Mutating an antibody Fv against BolA-like protein 3

The starting design is an antibody Fv that sits against the strands and neighbouring helices of BolA-like protein 3 from Panagrolaimidae, whose sequence here may represent a single domain. All structures and effects on binding described below are computed predictions, not laboratory measurements.

Target: MGPPTTTLAEKHIVSKLKEAFKKAKIVEAEDISGGCGSMYKVRVEAPEFSGKLKVQQHKMVTDCLKEDIKNWHGIVIETKAV

Starting design: VH: QVQLQESGPGLVKPSETLSLTCTVSGGSISSSLRPWGWIRQPPGKGLEWIGSIYSEGTTNYNPSLKSRVTISVDTSKNQFSLKMNSMTAADTAVYYCARDIEIVFFGFGPSLSSIFDYWGQGTLVTVSS VL: QSALTQPPSVSGAPGQRVAISCTGSSANILKKNPVHWYQQLPRTAPKLLIYGTTKRPSGVPDRFSGSQSGTSASLVITGLQPEDEADYFCQSYDNSLLAAVFGTGTKVTVL

Folding the sequences together gives this model.
């Protein structure tokens, strides 16, 4: 519970995001539900976001994680075009 | 812990421009990808979101105020600012800055929602001649 | 008028239960988006009390709970205490306006 503890779920999310955003400079995922696996924060800094509105960038992330989020309560999405 | 503090004049003449600054401490605007927001509250009334800004300068504005509002950020000073043109008596309010957390909640469909988890203490701005 | 309507006031004696409604004027607000709640003590800034309809931030007692159905949401305070006397605002998001929207506010009085 200190700094983000890497879990299999967090590693899985990062792997999927890296596959979708192959040019990404930063991809991070953190379980923010205290280990319950129901709320995640993700950070993606990628050139694929260039020229897109924030809502479009966030949709690209949720589309990537479409199957994973079926069992989640929510996600905090942080994106940056780089 | 993140703290926010509003600063600026408490009195603005009608038709003039309000200029407020929010100083962030205990956290960094430049390293955060979360937006930062302005919210106002007329005395004895409810709250109205004005707009929010990301560290790279992207803004979202309340459509009802968009024509009069500019929000800007100065990451070197760890500050973000509000300018509101053409002030009237109806704009008299306590102005708050706040940290804006954008979350997608899945029990309602994939829609964005903002919550405001840290607030400044507010500054009263009176519009009077 | 306001997209989120609350009763202007509710009251209860210490130890009792009070409920505050929050009703949306459009299906797009509360059918498609969760509600959040803020407590504003006299002369202070609002404080996040409930988010995502039911979630309590750290430090918020479990006597505060939230629910949501259809175009309506509710904040319930059980075991009402004198320090709960405050204004309470619901808040949601309007996808058509791309804007955060606050309710009209409810003053809770502890008798």
């Amino acid at each position: 519970m200190g700094p983000p503890t890497t879990t299999l779920a967090e590693k899985h999310i990062v792997s999927k995001l890296k596959e979708a955003f192959k040019k990404a400079k930063i991809v991070e995922a953190e379980d923010i539900s205290g280990g319950c696996g129901s709320m995640y924060k993700v950070r993606v800094e990628a050139p694929e976001f260039s020229g897109k509105l924030k809502v479009q960038q966030h949709k690209m992330v949720t589309d990537c994680l479409k199957e994973d989020i079926k069992n989640w309560h929510g996600i905090v999405i942080e994106t940056k075009a780089v | 812990q993140v703290q926010l503090q509003e600063s600026g004049p408490g009195l603005v003449k009608p038709s003039e421009t309000l200029s407020l600054t929010c100083t962030v401490s205990g956290g960094s605007i430049s390293s955060s990808l979360r937006p930062w927001g302005w919210i106002r509250q007329p005395p004895g009334k409810g709250l109205e979101w004005i707009g929010s800004i990301y560290s790279e300068g992207t803004t979202n504005y309340n459509p009802s105020l968009k024509s009069r509002v500019t929000i800007s950020v100065d990451t070197s000073k760890n500050q973000f600012s509000l300018k509101m043109n053409s002030m009237t008596a109806a704009d008299t309010a306590v102005y708050y800055c706040a940290r804006d957390i954008e979350i997608v909640f899945f029990g309602f469909g994939p829609s964005l929602s903002s919550i405001f988890d840290y607030w400044g203490q507010g500054t009263l701005v009176t519009v009077s001649s | 008028q306001s997209a989120l309507t609350q009763p202007p006031s509710v009251s209860g004696a210490p130890g009792q239960r009070v409920a505050i409604s929050c009703t949306g004027s459009s299906a797009n607000i509360l059918k498609k988006n969760p509600v959040h709640w803020y407590q504003q003590l006299p002369r202070t800034a609002p404080k996040l009390l409930i988010y995502g309809t039911t979630k309590r931030p750290s430090g918020v007692p479990d006597r505060f709970s939230g629910s949501q159905s259809g175009t309506s949401a509710s904040l319930v305070i059980t075991g009402l205490q004198p320090e709960d006397e405050a204004d309470y605002f619901c808040q949601s998001y309007d996808n058509s306006l791309l804007a955060a929207v606050f309710g009209t506010g409810t003053k809770v009085t502890v008798l």

HC and LC mark the antibody's heavy and light chains, each numbered sequentially; residues without either label belong to the target.

In CDR-H1, HC Leu33 lies across Arg43, Glu45, Glu78, Thr79 and Lys80, while HC Arg34 forms a salt bridge with Glu78. In CDR-H2, HC Tyr54 and HC Glu56 meet helical Lys54. CDR-H3 runs beside the strand holding Ile75 and Val76, offering hydrophobic side chains and backbone hydrogen bonds. Each design is compared with the working design, the best one up to that point.

1. Q: What does HC Ser31Tyr + HC Phe106Val do? A: It scores level with the starting design, which stays. HC Tyr31 keeps the backbone hydrogen bond to Arg43 and adds side-chain contact. The smaller HC Val106 holds Ile69, Trp72 and His73 but gives up Gly74 and Ile75, and HC Leu33 loses Glu45. Gains and losses may cancel.

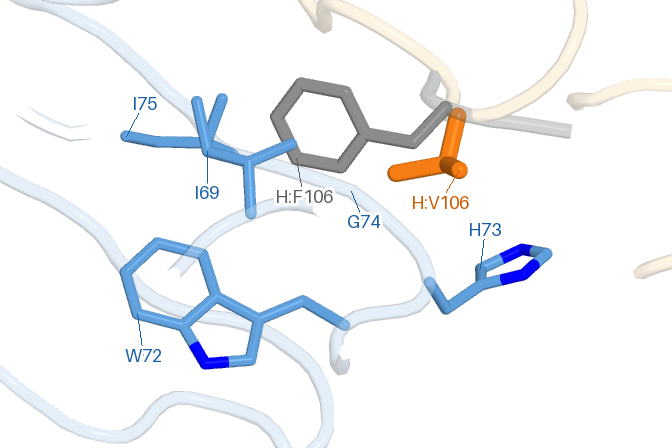
HC Phe106Val near Ile69, Trp72 and His73, with the old side chain gray, the new one orange and target residues blue. Each close-up shows one of several predicted models, with close polar atoms joined by dashes; the discussion ignores those that don't recur across predictions.

2. Q: How does HC Leu33Pro + HC Arg34Gln fare? A: It scores far below the starting design. No reliable placement is predicted, so the new contacts are unknown. Proline constrains the backbone where leucine covered the strands, and neutral glutamine cannot form a salt bridge with Glu78. Either could be responsible.

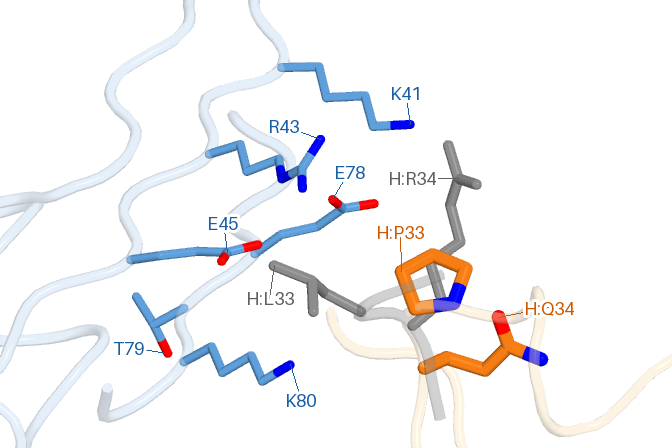
HC Leu33Pro + HC Arg34Gln beside Arg43, Glu78 and Lys80.

3. Q: What about HC Leu33Asp + LC Lys55His? A: This scores below the starting design, and its placement is uncertain. LC Lys55, in CDR-L2, only grazed His73, whereas HC Leu33 had broad contact. A short, acidic side chain near Glu45 and Glu78 is the likelier problem, though the mutations are not separated.

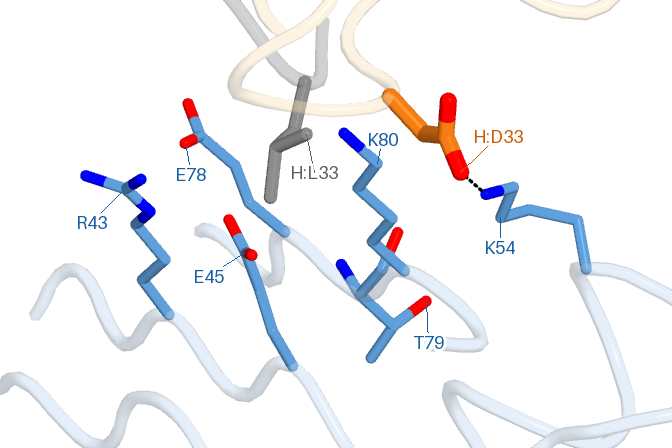
HC Leu33Asp among Arg43, Glu45, Glu78 and Lys80.

4. Q: What comes of HC Ser31Thr + HC Glu102Ile? A: The pair scores above the starting design and becomes the working design. HC Thr31 loses the hydrogen bond to Arg43, and HC Ile102 only brushes Val76 and Ile77. Elsewhere, HC Phe105 settles against His73, to which the LC Gly52 backbone now hydrogen-bonds. Removing a charge beside a hydrophobic strand may help, but neither mutation can take sole credit.

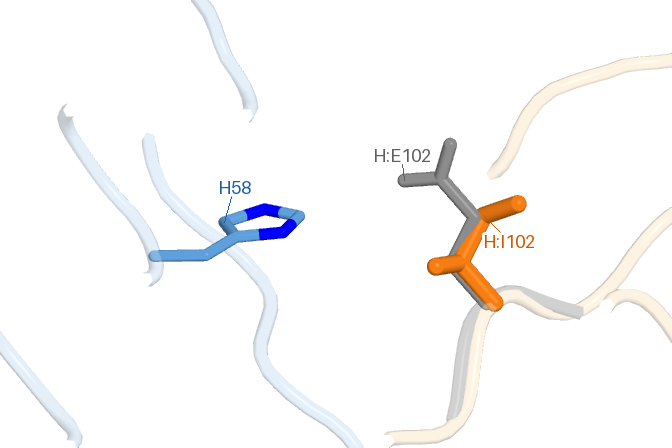
HC Glu102Ile near His58.

5. Q: How does HC Leu33Trp compare? A: It scores about the same, and leucine stays. Tryptophan keeps the contacts with Arg43, Glu78, Thr79 and Lys80 and also reaches Ile26, Val44 and Glu45. The site evidently has room for a large ring, but wider coverage brings no predicted advantage.

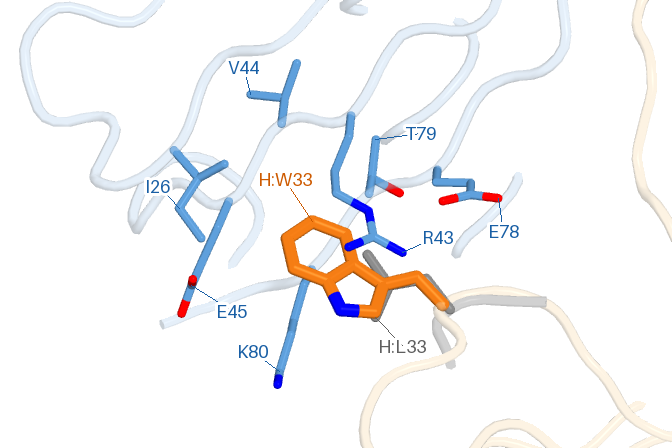
HC Leu33Trp with Ile26, Arg43, Val44, Glu45 and Lys80.

6. Q: What happens with HC Asp100Glu? A: It scores above the working design and is carried forward. Neither acid makes lasting contact with the target. Farther along CDR-H3, however, HC Ile102 gains a backbone-to-backbone hydrogen bond with Ile77, and HC Val104 now rests against that residue. The longer side chain may help indirectly by adjusting the loop's shape.

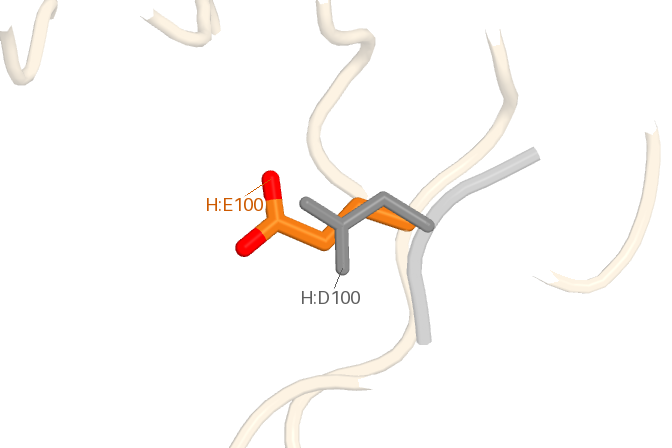
HC Asp100Glu, with no target residue close enough to be drawn.

7. Q: Where does HC Tyr54His land? A: Below the working design. Histidine still lies against Lys54, but HC Ile102 and HC Val104 lose their new links to Ile77. Tyrosine's larger ring may support the lysine better and so help hold the Fv in position.

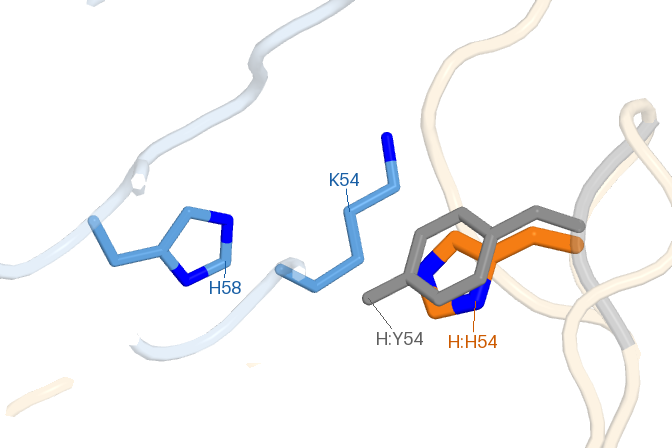
HC Tyr54His beside Lys54 and His58.

8. Q: And HC Arg34His + HC Tyr54Asp? A: This design scores far below the working design, with no dependable model of the complex. Mostly neutral histidine is a poor substitute in the Glu78 salt bridge. Aspartate complements the charge of Lys54 but offers no ring for it to lean on. The damage could come from either site or both.

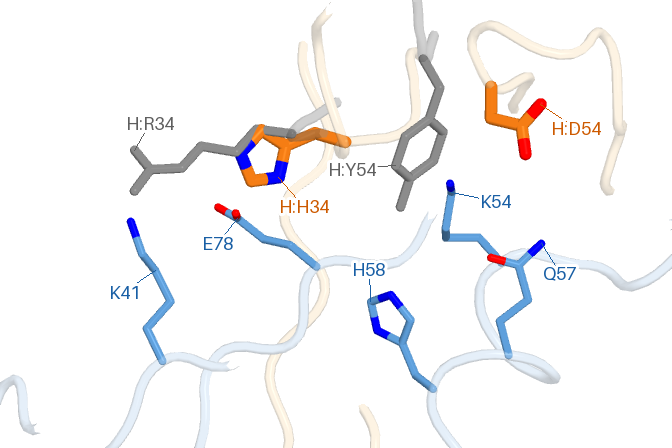
HC Arg34His + HC Tyr54Asp near Lys41, Lys54, His58 and Glu78.

9. Q: What is the effect of LC Gly52Leu? A: The design scores below the working one. Leucine reaches Met39, but the backbone hydrogen bond to His73 disappears. CDR-H3 also loses its links to Ile77 and the contact between HC Val104 and Thr62. A side chain here probably disturbs the close approach that glycine allows.

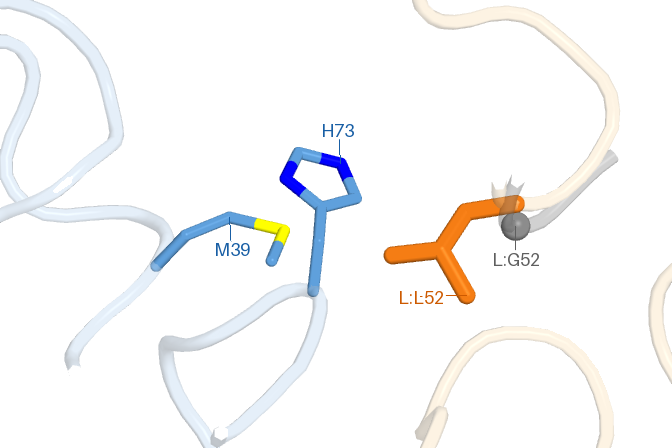
LC Gly52Leu beside Met39 and His73.

10. Q: How does HC Ile101Phe do? A: It falls below the working design. Phenylalanine touches Val76 as isoleucine did, yet HC Val104 leaves Thr62, LC Gly52 loses its bond to His73, and LC Leu98 parts from Val55. The bulkier ring seems to shift the Fv without finding a new partner.

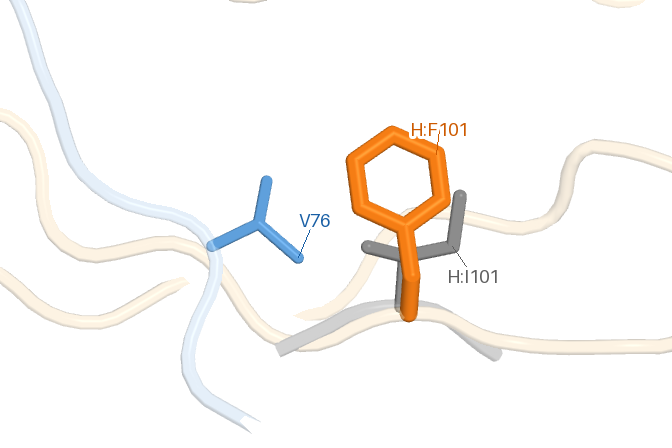
HC Ile101Phe against Val76.

11. Q: What follows from LC Gly52Ser + LC Leu98Trp? A: The pair scores far below the working design and cannot be placed with confidence. LC Gly52 was bonded to His73, and LC Leu98, in CDR-L3, lay against Val55. Both replacements add bulk, so crowding is plausible at either position.

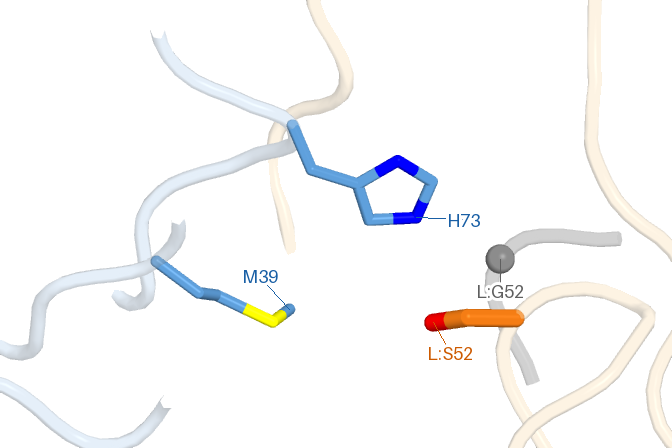
LC Gly52Ser near Met39 and His73.

12. Q: How does HC Thr58Ile + LC Lys55Leu turn out? A: It scores above the working design and takes its place. HC Ile58 makes firm contact with Lys54, which threonine only skimmed. LC Leu55 lies against His73, as lysine had come to do, but without the charge. Both add nonpolar surface that plausibly suits these neighbours; their separate contributions are unknown.

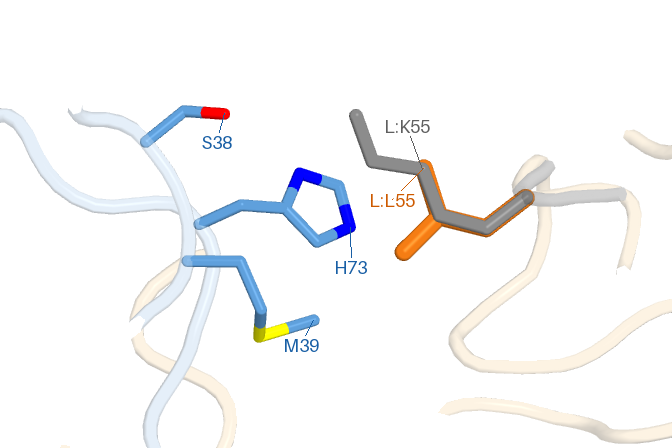
LC Lys55Leu beside Ser38, Met39 and His73.

13. Q: What does HC Leu33Arg + HC Phe106Trp bring? A: A design that scores far below the working one. HC Arg33 forms a salt bridge with Glu45 but sits close to the positive Arg43 and Lys80. HC Trp106 keeps Ile69 and the backbone bond to His73, while trading Trp72, Gly74 and Ile75 for Lys66 and Lys70. HC Phe105 also loses His73. Repulsion and a displaced ring may both contribute.

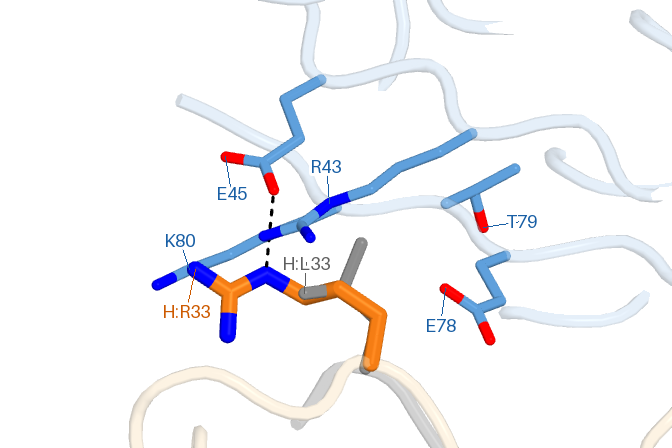
HC Leu33Arg among Arg43, Glu45, Glu78 and Lys80.

14. Q: What about HC Arg34Ser + HC Ile102Tyr? A: These score below the working design. HC Ser34 reduces the Glu78 salt bridge to a hydrogen bond. HC Tyr102 only grazes His58, where isoleucine now fits closely, and loses the backbone bond to Ile77. HC Val104 comes away from Thr62 and Ile77. Both sites appear to loosen, so the blame cannot be divided.

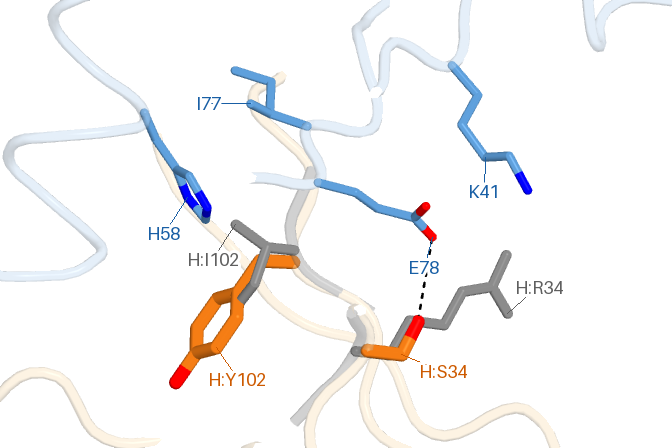
HC Arg34Ser + HC Ile102Tyr near Lys41, His58, Ile77 and Glu78.

15. Q: How does HC Tyr54Arg fare? A: It scores far below the working design. Arginine hardly meets Lys54, HC Ile58 loses that residue, and HC Ile102 loses His58 and its bond to Ile77. New contacts from HC Thr31 to Arg43 and HC Phe105 to Met39 do not compensate. As with histidine, losing the tyrosine ring seems costly, and facing a like charge probably adds to it.

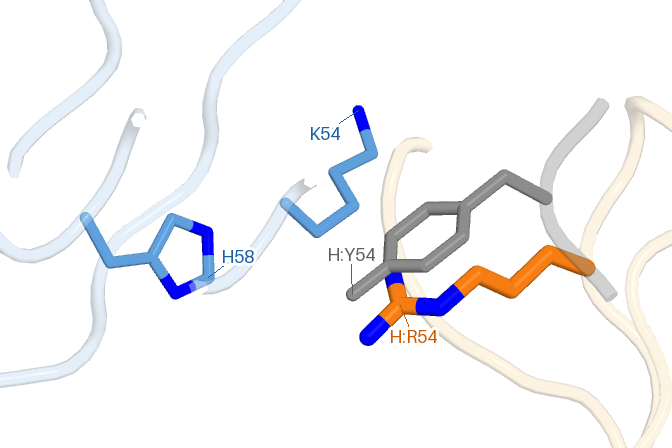
HC Tyr54Arg beside Lys54 and His58.

16. Q: What happens with HC Arg34Lys? A: It scores above the working design and is adopted. Like arginine, lysine forms a salt bridge with Glu78 while lying near the positive Lys41. The contacts are unchanged and do not explain the gain.

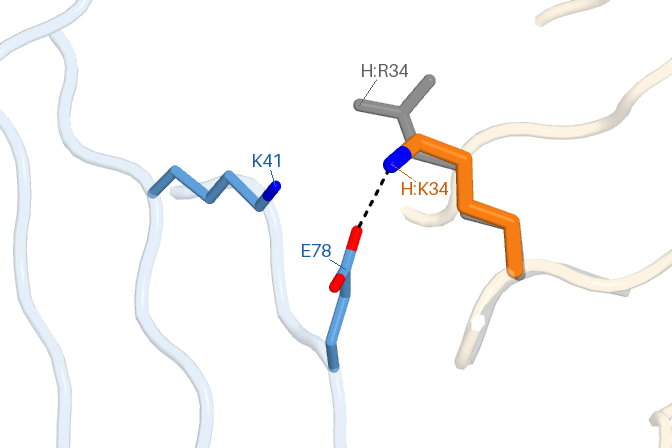
HC Arg34Lys with Lys41 and Glu78.

17. Q: Where does LC Gly52Arg + LC Leu55Asn rank? A: Far below the working design. LC Arg52 touches Met39 at the expense of the His73 bond, echoing leucine there. Polar LC Asn55 gives up both Met39 and His73. HC Ser30 gains a backbone bond to Lys80 and HC Val104 rests against Ile75, but HC Ile101 loses Val76, and HC Ile102 loses His58 and Ile77. Together the mutations appear to unseat CDR-H3.

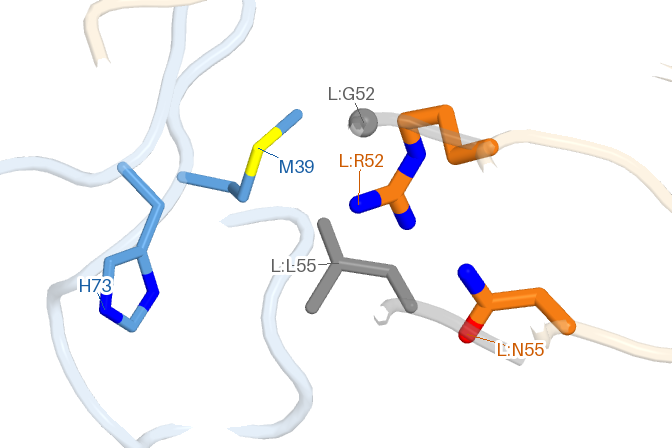
LC Gly52Arg + LC Leu55Asn near Met39 and His73.

18. Q: What does HC Leu33Ile do? A: It scores below the working design, so leucine remains. Isoleucine keeps Arg43, Glu78, Thr79 and Lys80 but misses Glu45. Since tryptophan is tolerated, branching next to the backbone seems a likelier problem than size.

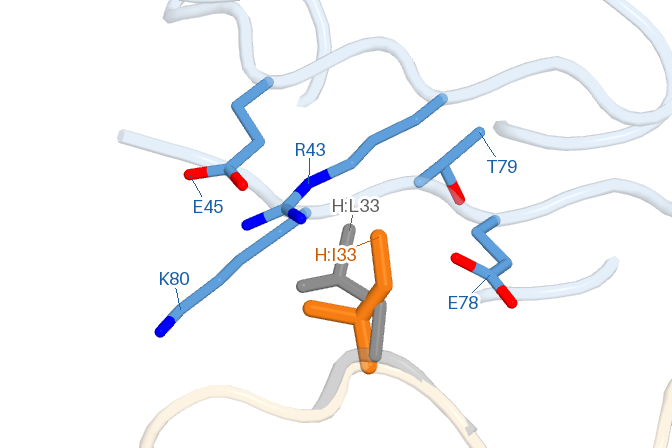
HC Leu33Ile among Arg43, Glu45, Glu78 and Lys80.

The best overall is design 16, which scores far above the starting design and has a confidently predicted interface. It carries HC Ser31Thr + HC Arg34Lys + HC Thr58Ile + HC Asp100Glu + HC Glu102Ile + LC Lys55Leu.

Final design: VH: QVQLQESGPGLVKPSETLSLTCTVSGGSISTSLKPWGWIRQPPGKGLEWIGSIYSEGITNYNPSLKSRVTISVDTSKNQFSLKMNSMTAADTAVYYCAREIIIVFFGFGPSLSSIFDYWGQGTLVTVSS VL: QSALTQPPSVSGAPGQRVAISCTGSSANILKKNPVHWYQQLPRTAPKLLIYGTTLRPSGVPDRFSGSQSGTSASLVITGLQPEDEADYFCQSYDNSLLAAVFGTGTKVTVL

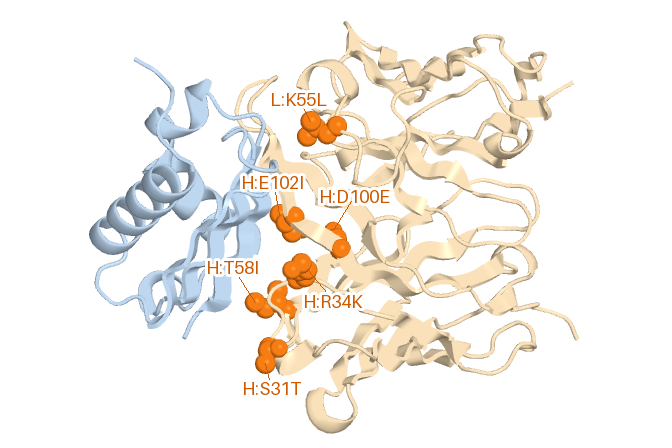
The final complex, with the target pale blue, the binder pale orange and side chains that differ from the start as orange spheres.

For this target, the predictions favor a hydrophobic CDR-H3 that hydrogen-bonds, backbone to backbone, with His73, Ile75 and Ile77. Isoleucines at HC 101 to 103 cover Val76 and His58, HC Val104 meets Thr62 and Ile77, and phenylalanines at HC 105 and 106 cover His73, Ile69 and Trp72. Glutamate is preferred at HC 100, apparently for its effect on the loop.

Around that core, they favor leucine or tryptophan at HC 33 and a positive charge, preferably lysine, at HC 34 facing Glu78. Lys54 is best served by HC Tyr54, HC Ile58 and a salt bridge from HC Glu56. Near His73 and Met39, the preference is for glycine at LC 52 and leucine at LC 55.

The predictions argue against replacing HC Tyr54, adding a side chain at LC 52, or putting phenylalanine at HC 101 or isoleucine at HC 33. Charge or proline at HC 33, a neutral residue at HC 34 and extra bulk at HC 102 or 106 also look unfavorable, though each appears only in paired mutations. A new contact is seldom worthwhile if it costs the backbone bonds along the target's strand.